Client: My target is a NifU family SUF system FeS assembly protein from Lactobacillaceae, and the binder is an 88-residue minibinder.

Target sequence: MVLDHAQHPHHKGEISQVTQKVTLHNPSCGDDIQVFICVAQNQISEISFEGQGCTISQASASMMTDVLQGNSVSQALSQCEAFFALTMGKAIAENQKEALGDAAVLGSLAEFPMRIKCATLAWHAAKMALEGTLK

Starting binder: DYSVKELVENLENKMKKLERRIKAGAPLIRIEVLAVAIKSTIERIRFQLREYPDESGVSEGEAERILKMLDEYEKIVDKVLAFVEKNQ

Modelled complex:
């Protein structure tokens, strides 16, 4: 599952109609993740990512696009916060965990603090892009 | 930021933990997540040694030894990941 997302990312590439684009960089690992979103009628009609990074950052970015695609902006922001809480080792509600789909498996990374930045980079970029649509 | 030496120590601890999880019969997903965390740690050490060799705190000879060790660890981890993929 996790390795498959890294090797065969689901929504990698630019999209034709970009509402917001955010690029974040982790200089410690050389991770460079770009997130592209298209918001129509207050919903994410399309989301994708580009860039390079370690196996975890690429897998997490791929999972993130699957989780957020098709949701409202407010739901997607909630999902990002649930993912941050999960990877920090905080308890989250069962419905929040269900809303994270396959990404919930990355919750076990909370025991490896050095990897949390890699796991969350794409979700932070997505959060910033979504917040940009509300302004 | 973590030094190369700290990252190598961290990697070796994770390798031992991977072995213990496999021997204990841990769920395959927990083995996979740890194996991917190990791969990412290997990638970070390689990045620091190749892109910032003067800041690594290790000699050129030490860096070469570490890179060879990383290759061996990656072979082990890739076999573990192949096993997980086959049985998941």
């Amino acid at each position: 599952m996790v390795l498959d997302h890294a090797q065969h990312p689901h929504h990698k590439g630019e999209i034709s109609q970009v509402t917001q684009k955010v690029t974040l960089h982790n200089p410690s690992c050389g991770d460079d993740i770009q997130v592209f979103i298209c918001v129509a009628q207050n919903q994410i009609s399309e989301i994708s990512f580009e860039g390079q990074g370690c196996t975890i950052s690429q897998a997490s970015a791929s999972m993130m696009t699957d989780v957020l695609q098709g949701n409202s902006v407010s739901q997607a922001l909630s999902q990002c916060e649930a993912f941050f809480a999960l990877t920090m080792g905080k308890a989250i509600a069962e419905n929040q965990k269900e809303a994270l789909g396959d990404a919930a498996v990355l919750g076990s990374l909370a025991e490896f603090p050095m990897r949390i930045k890699c796991a969350t980079l794409a979700w932070h970029a997505a959060k910033m892009a979504l917040e940009g649509t509300l302004k | 930021d973590y030094s190369v030496k700290e990252l190598v120590e961290n990697l070796e601890n994770k390798m031992k933990k991977l072995e213990r999880r496999i021997k204990a019969g841990a769920p395959l997903i927990r083995i996979e997540v740890l194996a991917v965390a190990i791969k990412s740690t290997i990638e970070r050490i390689r990045f620091q040694l190749r892109e910032y060799p003067d800041e690594s705190g290790v000699s050129e000879g030490e860096a070469e030894r570490i890179l060879k060790m990383l290759d061996e660890y990656e072979k082990i981890v890739d076999k573990v990941l192949a096993f997980v993929e086959k049985n998941q």

What is the site like?

Consultant: It spans the target's N-terminal M1 to L3, the S28 to G30 stretch, C54 to I56, and a mix of hydrophobic and charged residues from V105 to R115. Binder helix 2 runs across it, with helix 1 alongside. All structures and outcomes here are model-based predictions, untested by experiment.

Client: Does the I29R/E32D/F47N variant bind the target more tightly than the starting binder?

Consultant: No; predicted binding is far weaker. Originally, binder I29 touches target V105, E32 hydrogen-bonds to the target's N-terminal backbone, and F47 covers target S28 to G30. The variant has no reliable docking position. Making hydrophobic contacts polar may contribute, but no single change can be blamed.

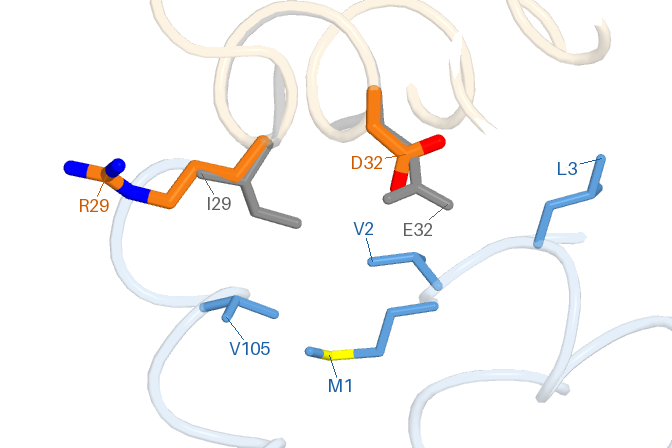
E32D and I29R overlaid on the earlier pose near target M1, V2, L3 and V105, with old side chains gray, new ones orange and target residues blue. The close-ups each come from a single predicted structure, whose polar contacts are dashed; some don't hold up in repeat predictions, and the text doesn't count them.

Client: Is R21A/V33T/A37G a poorer binder than the running best?

Consultant: Yes, it is predicted to be far poorer, and cannot be placed with confidence. It gives up binder R21's salt bridge to target E111 and makes the side chain facing target L109 more polar. Glycine may also loosen helix 2.

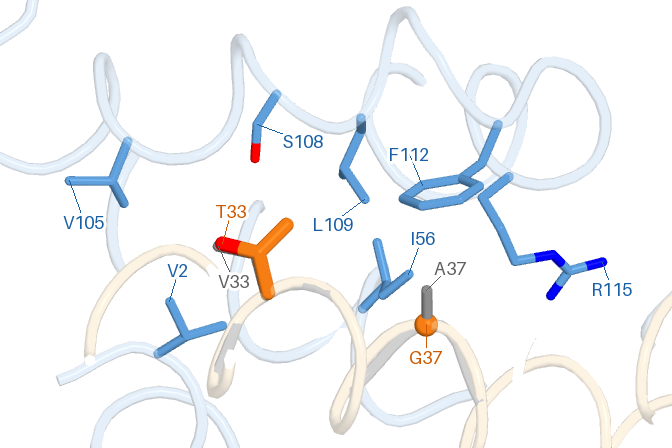
V33T and A37G overlaid on the earlier pose near target I56, L109, F112 and R115.

Client: Does V36A make this a better binder?

Consultant: Yes, by prediction it does, and it becomes the running best. Valine touches target V2, T55 and I56, whereas alanine keeps only I56. Binder A37 now meets target R115, and binder S40 gains a hydrogen bond to the backbone of target T55. The smaller side chain probably lets helix 2 settle closer.

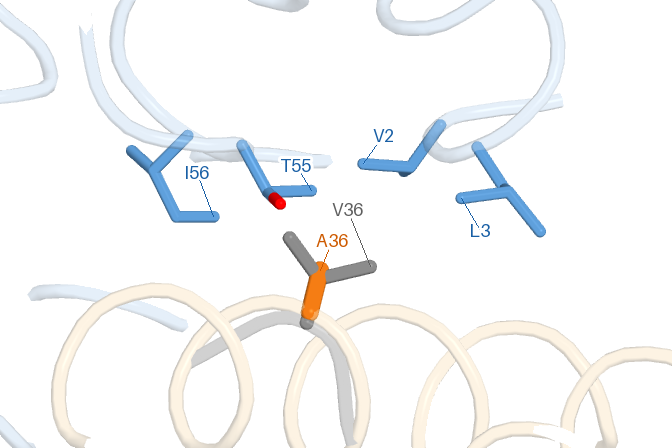
V36A beside target V2, L3, T55 and I56.

Client: Can R21T be regarded as beneficial for engaging the target?

Consultant: No, it is detrimental in the model. Arginine forms a salt bridge with target E111, while the short, neutral threonine finds no lasting contact. That suggests the charge pair matters.

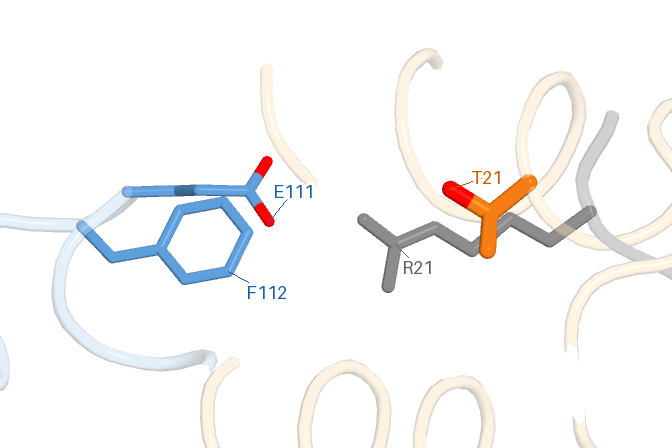
R21T beside target E111 and F112.

Client: E32Q/K39Q/Q88P: keep or toss, binding-wise?

Consultant: Toss; predicted binding worsens sharply, leaving no dependable arrangement. Binder E32 and Q88 normally hydrogen-bond to the target's N-terminal backbone, while K39 only grazes target L3 and T55. Losing the carboxylate could weaken that hold, though its effect is not isolated.

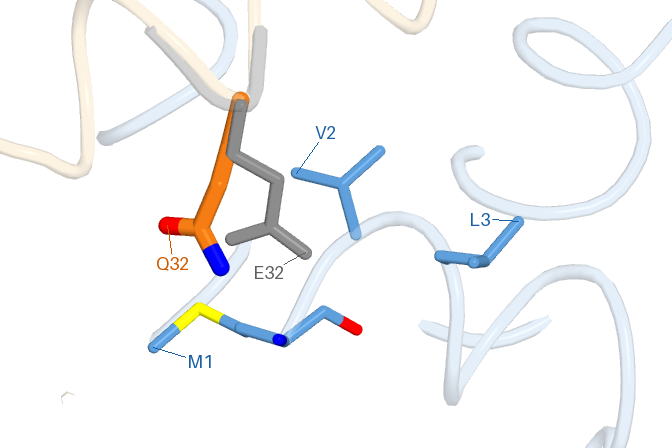
E32Q overlaid on the earlier pose near target M1, V2 and L3.

Client: Can Y2F/R30K/K39Q out-bind the running best?

Consultant: No, it is predicted to fall far short. In the running best, binder Y2 rests against target M114, and binder R30 pairs with target E111. The changes look mild, yet the variant's placement is too uncertain for contacts to explain the loss.

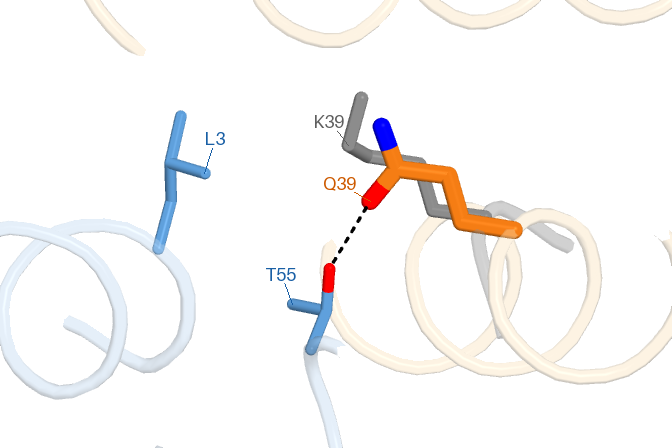
K39Q beside target L3 and T55.

Client: Does L7Q bind more tightly than the running best?

Consultant: No, computed binding is essentially unchanged, so it is not adopted. Leucine brushes target M114, and glutamine brushes target R115 instead. Binder T41 gains a hydrogen bond to that arginine without evident benefit.

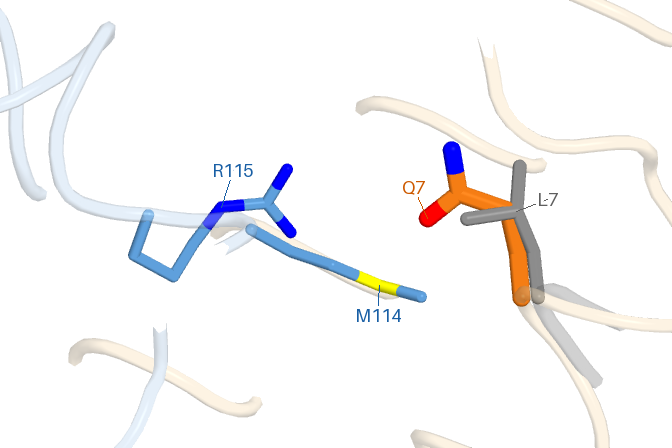
L7Q beside target M114 and R115.

Client: Is E43Q a poorer binder than the running best?

Consultant: No, it is modelled as equivalent, and the running best stays. Both side chains lie against target C54 and hydrogen-bond to target T55, including its backbone. Those bonds apparently need no negative charge.

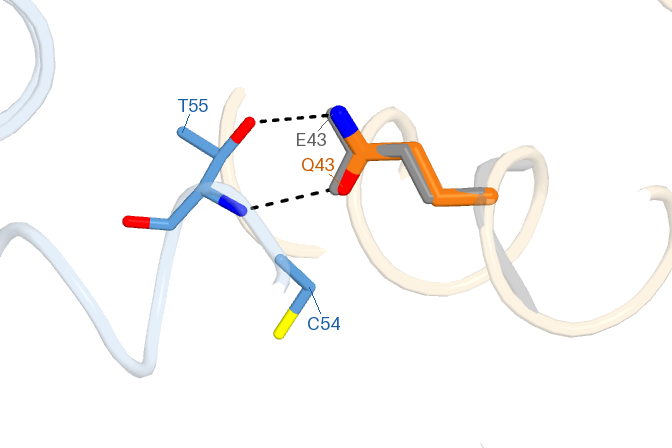
E43Q beside target C54 and T55.

Client: Does L7F/K17I/A36M make the binder better?

Consultant: No, far worse by prediction, with no trustworthy bound position. Isoleucine cannot replace binder K17's salt bridge to target E111, and methionine adds bulk beside target I56, where trimming helps. Either could contribute, as could the new phenylalanine.

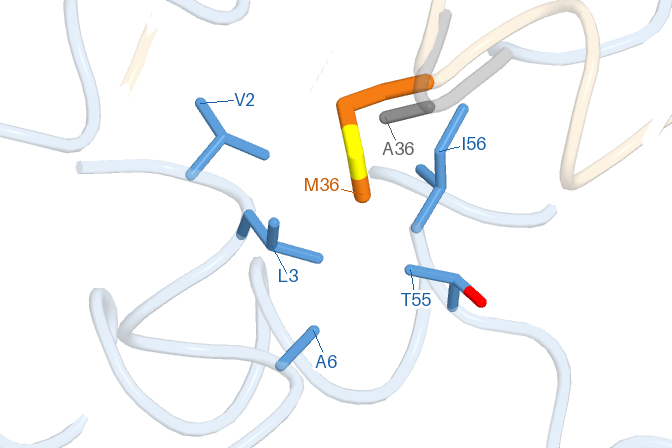
A36M beside target V2, L3, A6, T55 and I56.

Client: Is K17R/R30K/F47V beneficial for engaging the target?

Consultant: No, it is predicted to be strongly detrimental. Binder R17 preserves lysine's contacts with target E111 and F112. However, K30 drops the salt bridge to target E111, and V47 loses phenylalanine's contact with target C29 and G30. Shorter reach at those positions is the likely problem.

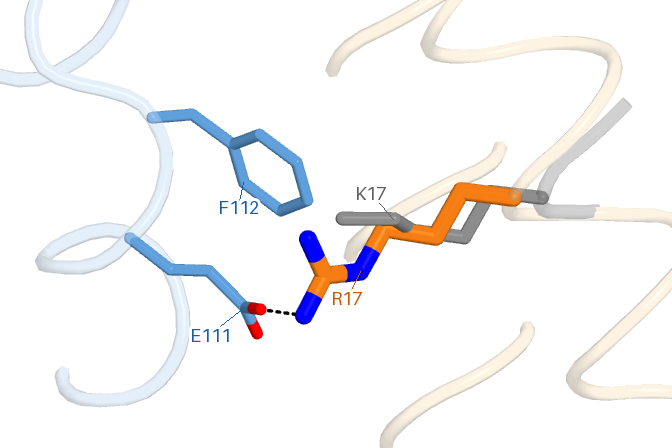
K17R beside target E111 and F112.

Client: E32I/S40W/L81V: keep or toss?

Consultant: Toss; expected binding is much worse, and no clear docking emerges. Binder S40 fits against target C54, I56 and R115 and bonds to the nearby backbone, so tryptophan probably cannot fit. The variant also removes binder E32's hydrogen-bonding group and shortens the side chain touching target L3.

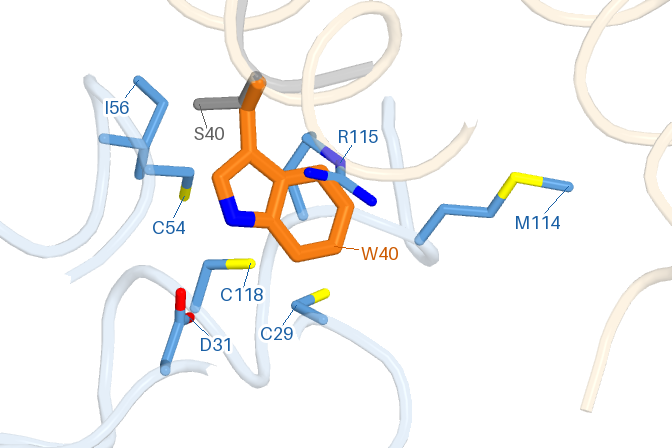
S40W overlaid on the earlier pose near target C29, C54, I56 and R115.

Client: Can N10K/K39S/L81F out-bind the running best?

Consultant: No, it falls far short in the prediction, with its position unresolved. Beforehand, binder N10 touches target M114 and binder L81 touches target L3. Added positive charge near target R115 or crowding at target L3 are possibilities only.

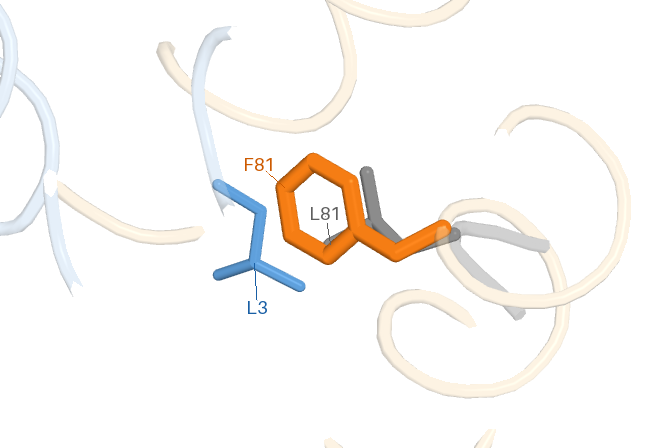
L81F beside target L3.

Client: Does N10D/K14M/R44A bind more tightly than the running best?

Consultant: Yes, it is predicted to bind far more tightly and becomes the running best. The changed positions keep their contacts with target M114, F112 and C29, respectively. But binder K14 and R44 no longer put positive charge beside target R115, which now hydrogen-bonds to binder T41 while losing its packing with binder A37 and S40. Relief of repulsion, perhaps helped by the aspartate, is a plausible reason, though the credit belongs to the set.

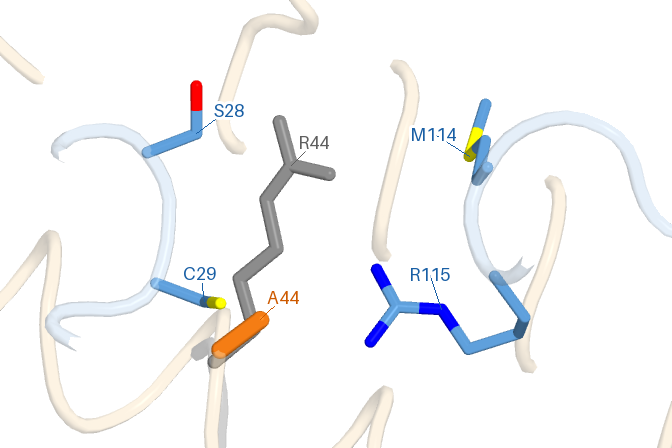
R44A beside target S28, C29, M114 and R115.

Client: Is Q88R a poorer binder than that?

Consultant: No, it is equivalent in the model and is not carried forward. Glutamine only skims target M1 in this comparison, and arginine skims target M1 and D4 without forming a salt bridge.

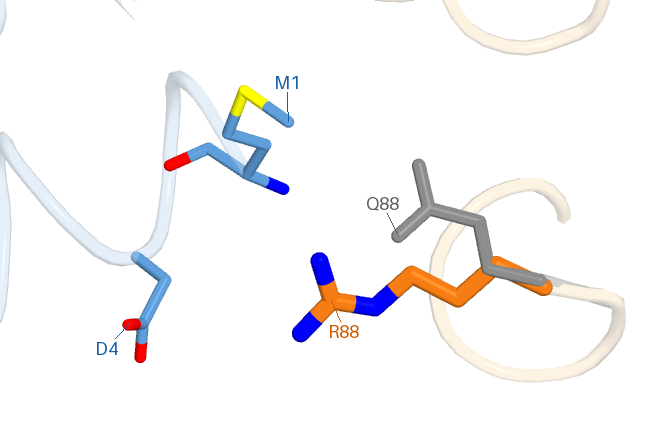
Q88R beside target M1 and D4.

Client: Does R30L/S40Q/A44I improve the binder?

Consultant: No, predicted binding is far worse. Leucine forfeits the salt bridge to target E111. Binder Q40 reaches target S57 and C118 but loses serine's hydrogen bonds with target T55 and R115, while I44 still touches target C29. Even a new salt bridge from binder D10 to target R115 apparently cannot compensate.

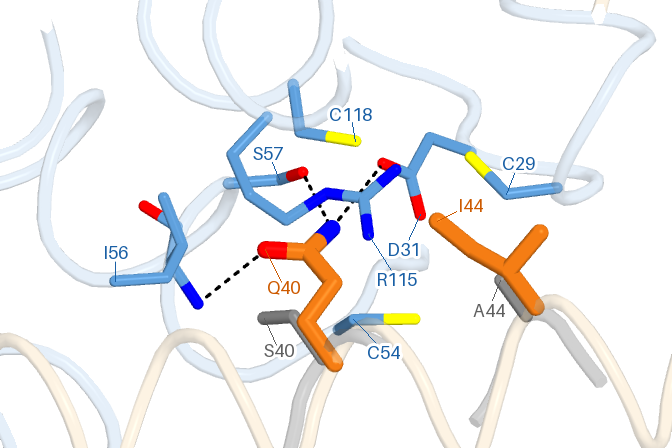
S40Q and A44I beside target C29, C54, I56, S57, R115 and C118.

Client: Can D1S/L7Q/E43Q be regarded as beneficial?

Consultant: Yes, it benefits predicted binding and becomes the running best. Binder position 1 loses its backbone hydrogen bond to target S28, while Q7 retains target M114 and Q43 retains target C54 and T55. These contacts do not explain the gain. L7Q and E43Q are each neutral in an earlier background, so D1S, the combination or the new background may matter.

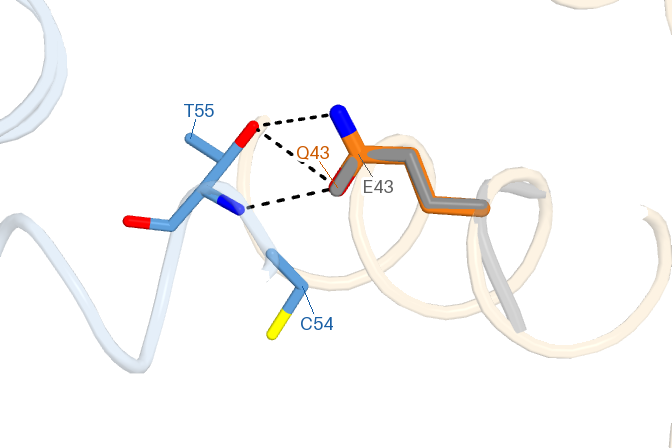
E43Q beside target C54 and T55.

Client: E6D/R21K/E32L: keep or toss?

Consultant: Toss; modelled binding worsens. Binder L32 still touches target V2 but cannot make glutamate's hydrogen bonds to the backbone there. K21 loses the salt bridge to target E111 despite keeping its charge, and D6 gives up a faint contact with target M114.

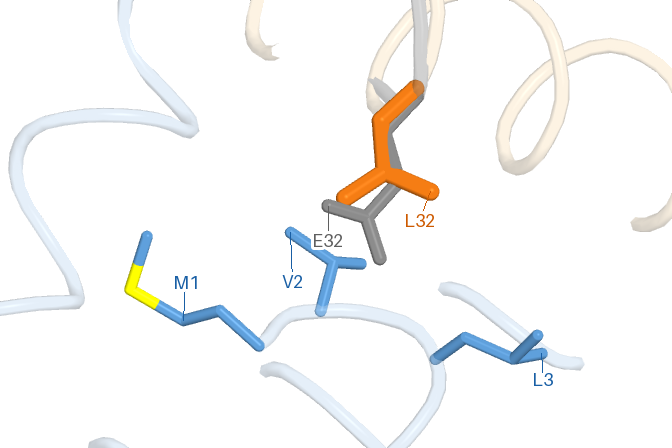
E32L beside target M1, V2 and L3.

Client: Can M14L out-bind the running best?

Consultant: No, it ties in the prediction, so methionine stays. Both residues lie against target F112, suggesting that either uncharged, hydrophobic side chain serves. Contacts elsewhere with target M114 and M1 lapse at no apparent cost.

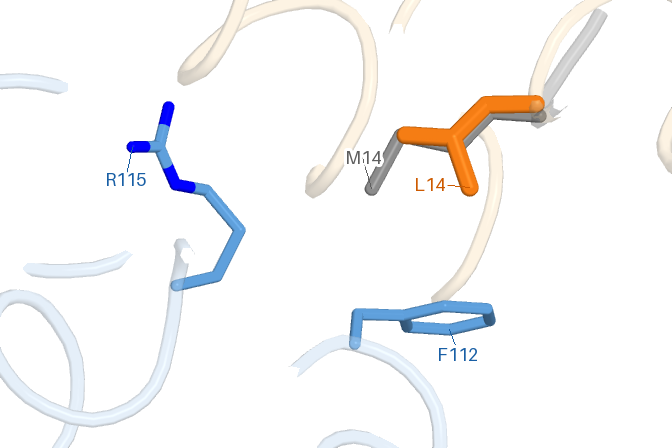
M14L beside target F112 and R115.

Client: Does E32D/A44L/Q88N bind more tightly than the running best?

Consultant: No; computed binding is weaker. Binder D32 keeps the N-terminal hydrogen bonds but no longer packs against target M1, and N88 loses a hydrogen bond to that residue's backbone. L44 still touches target C29, while binder S40's backbone bond to target R115 disappears. Shorter reach and added bulk may both contribute.

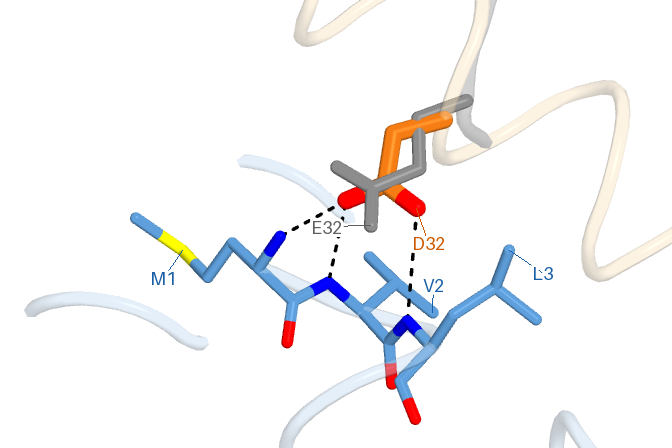
E32D beside target M1, V2 and L3.

Client: Which design is best overall?

Consultant: The one carrying D1S/L7Q/N10D/K14M/V36A/E43Q/R44A. It is predicted to bind far better than the start, with a confidently modelled interface.

Final binder: SYSVKEQVEDLENMMKKLERRIKAGAPLIRIEVLAAAIKSTIQAIRFQLREYPDESGVSEGEAERILKMLDEYEKIVDKVLAFVEKNQ

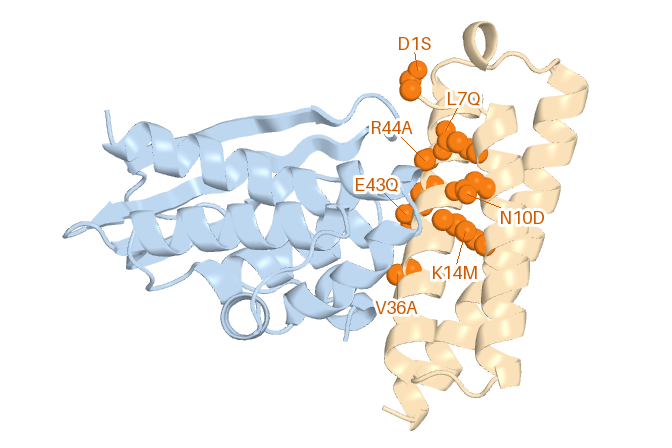
The final complex, with the target pale blue, the binder pale orange and side chains that differ from the start as orange spheres.

Client: What does this target want from a binder?

Consultant: The predictions favor a close-fitting helix 2, with alanine at binder 36 against target I56, serine at 40 bonding to the target backbone, and glutamine or glutamate at 43 for target T55. At its ends, they favor binder E32 holding the target's N-terminal backbone and binder F47 covering target C29. Hydrophobic binder I29, V33 and L34 meet target V105, L109 and F112.

Charge should suit the local partner. Target E111 is served by binder K17, R21 and R30, and lysine at 21 or 30 loses the bridge. Near target R115, the favored combination is aspartate at binder 10, methionine or leucine at 14 and alanine at 44, with binder T41 supplying a hydrogen bond.

Although much of the evidence comes from grouped changes, the predictions argue against positive charge near target R115, bulk at binder 36 or 40, and shorter side chains at binder 21, 30, 32 or 47.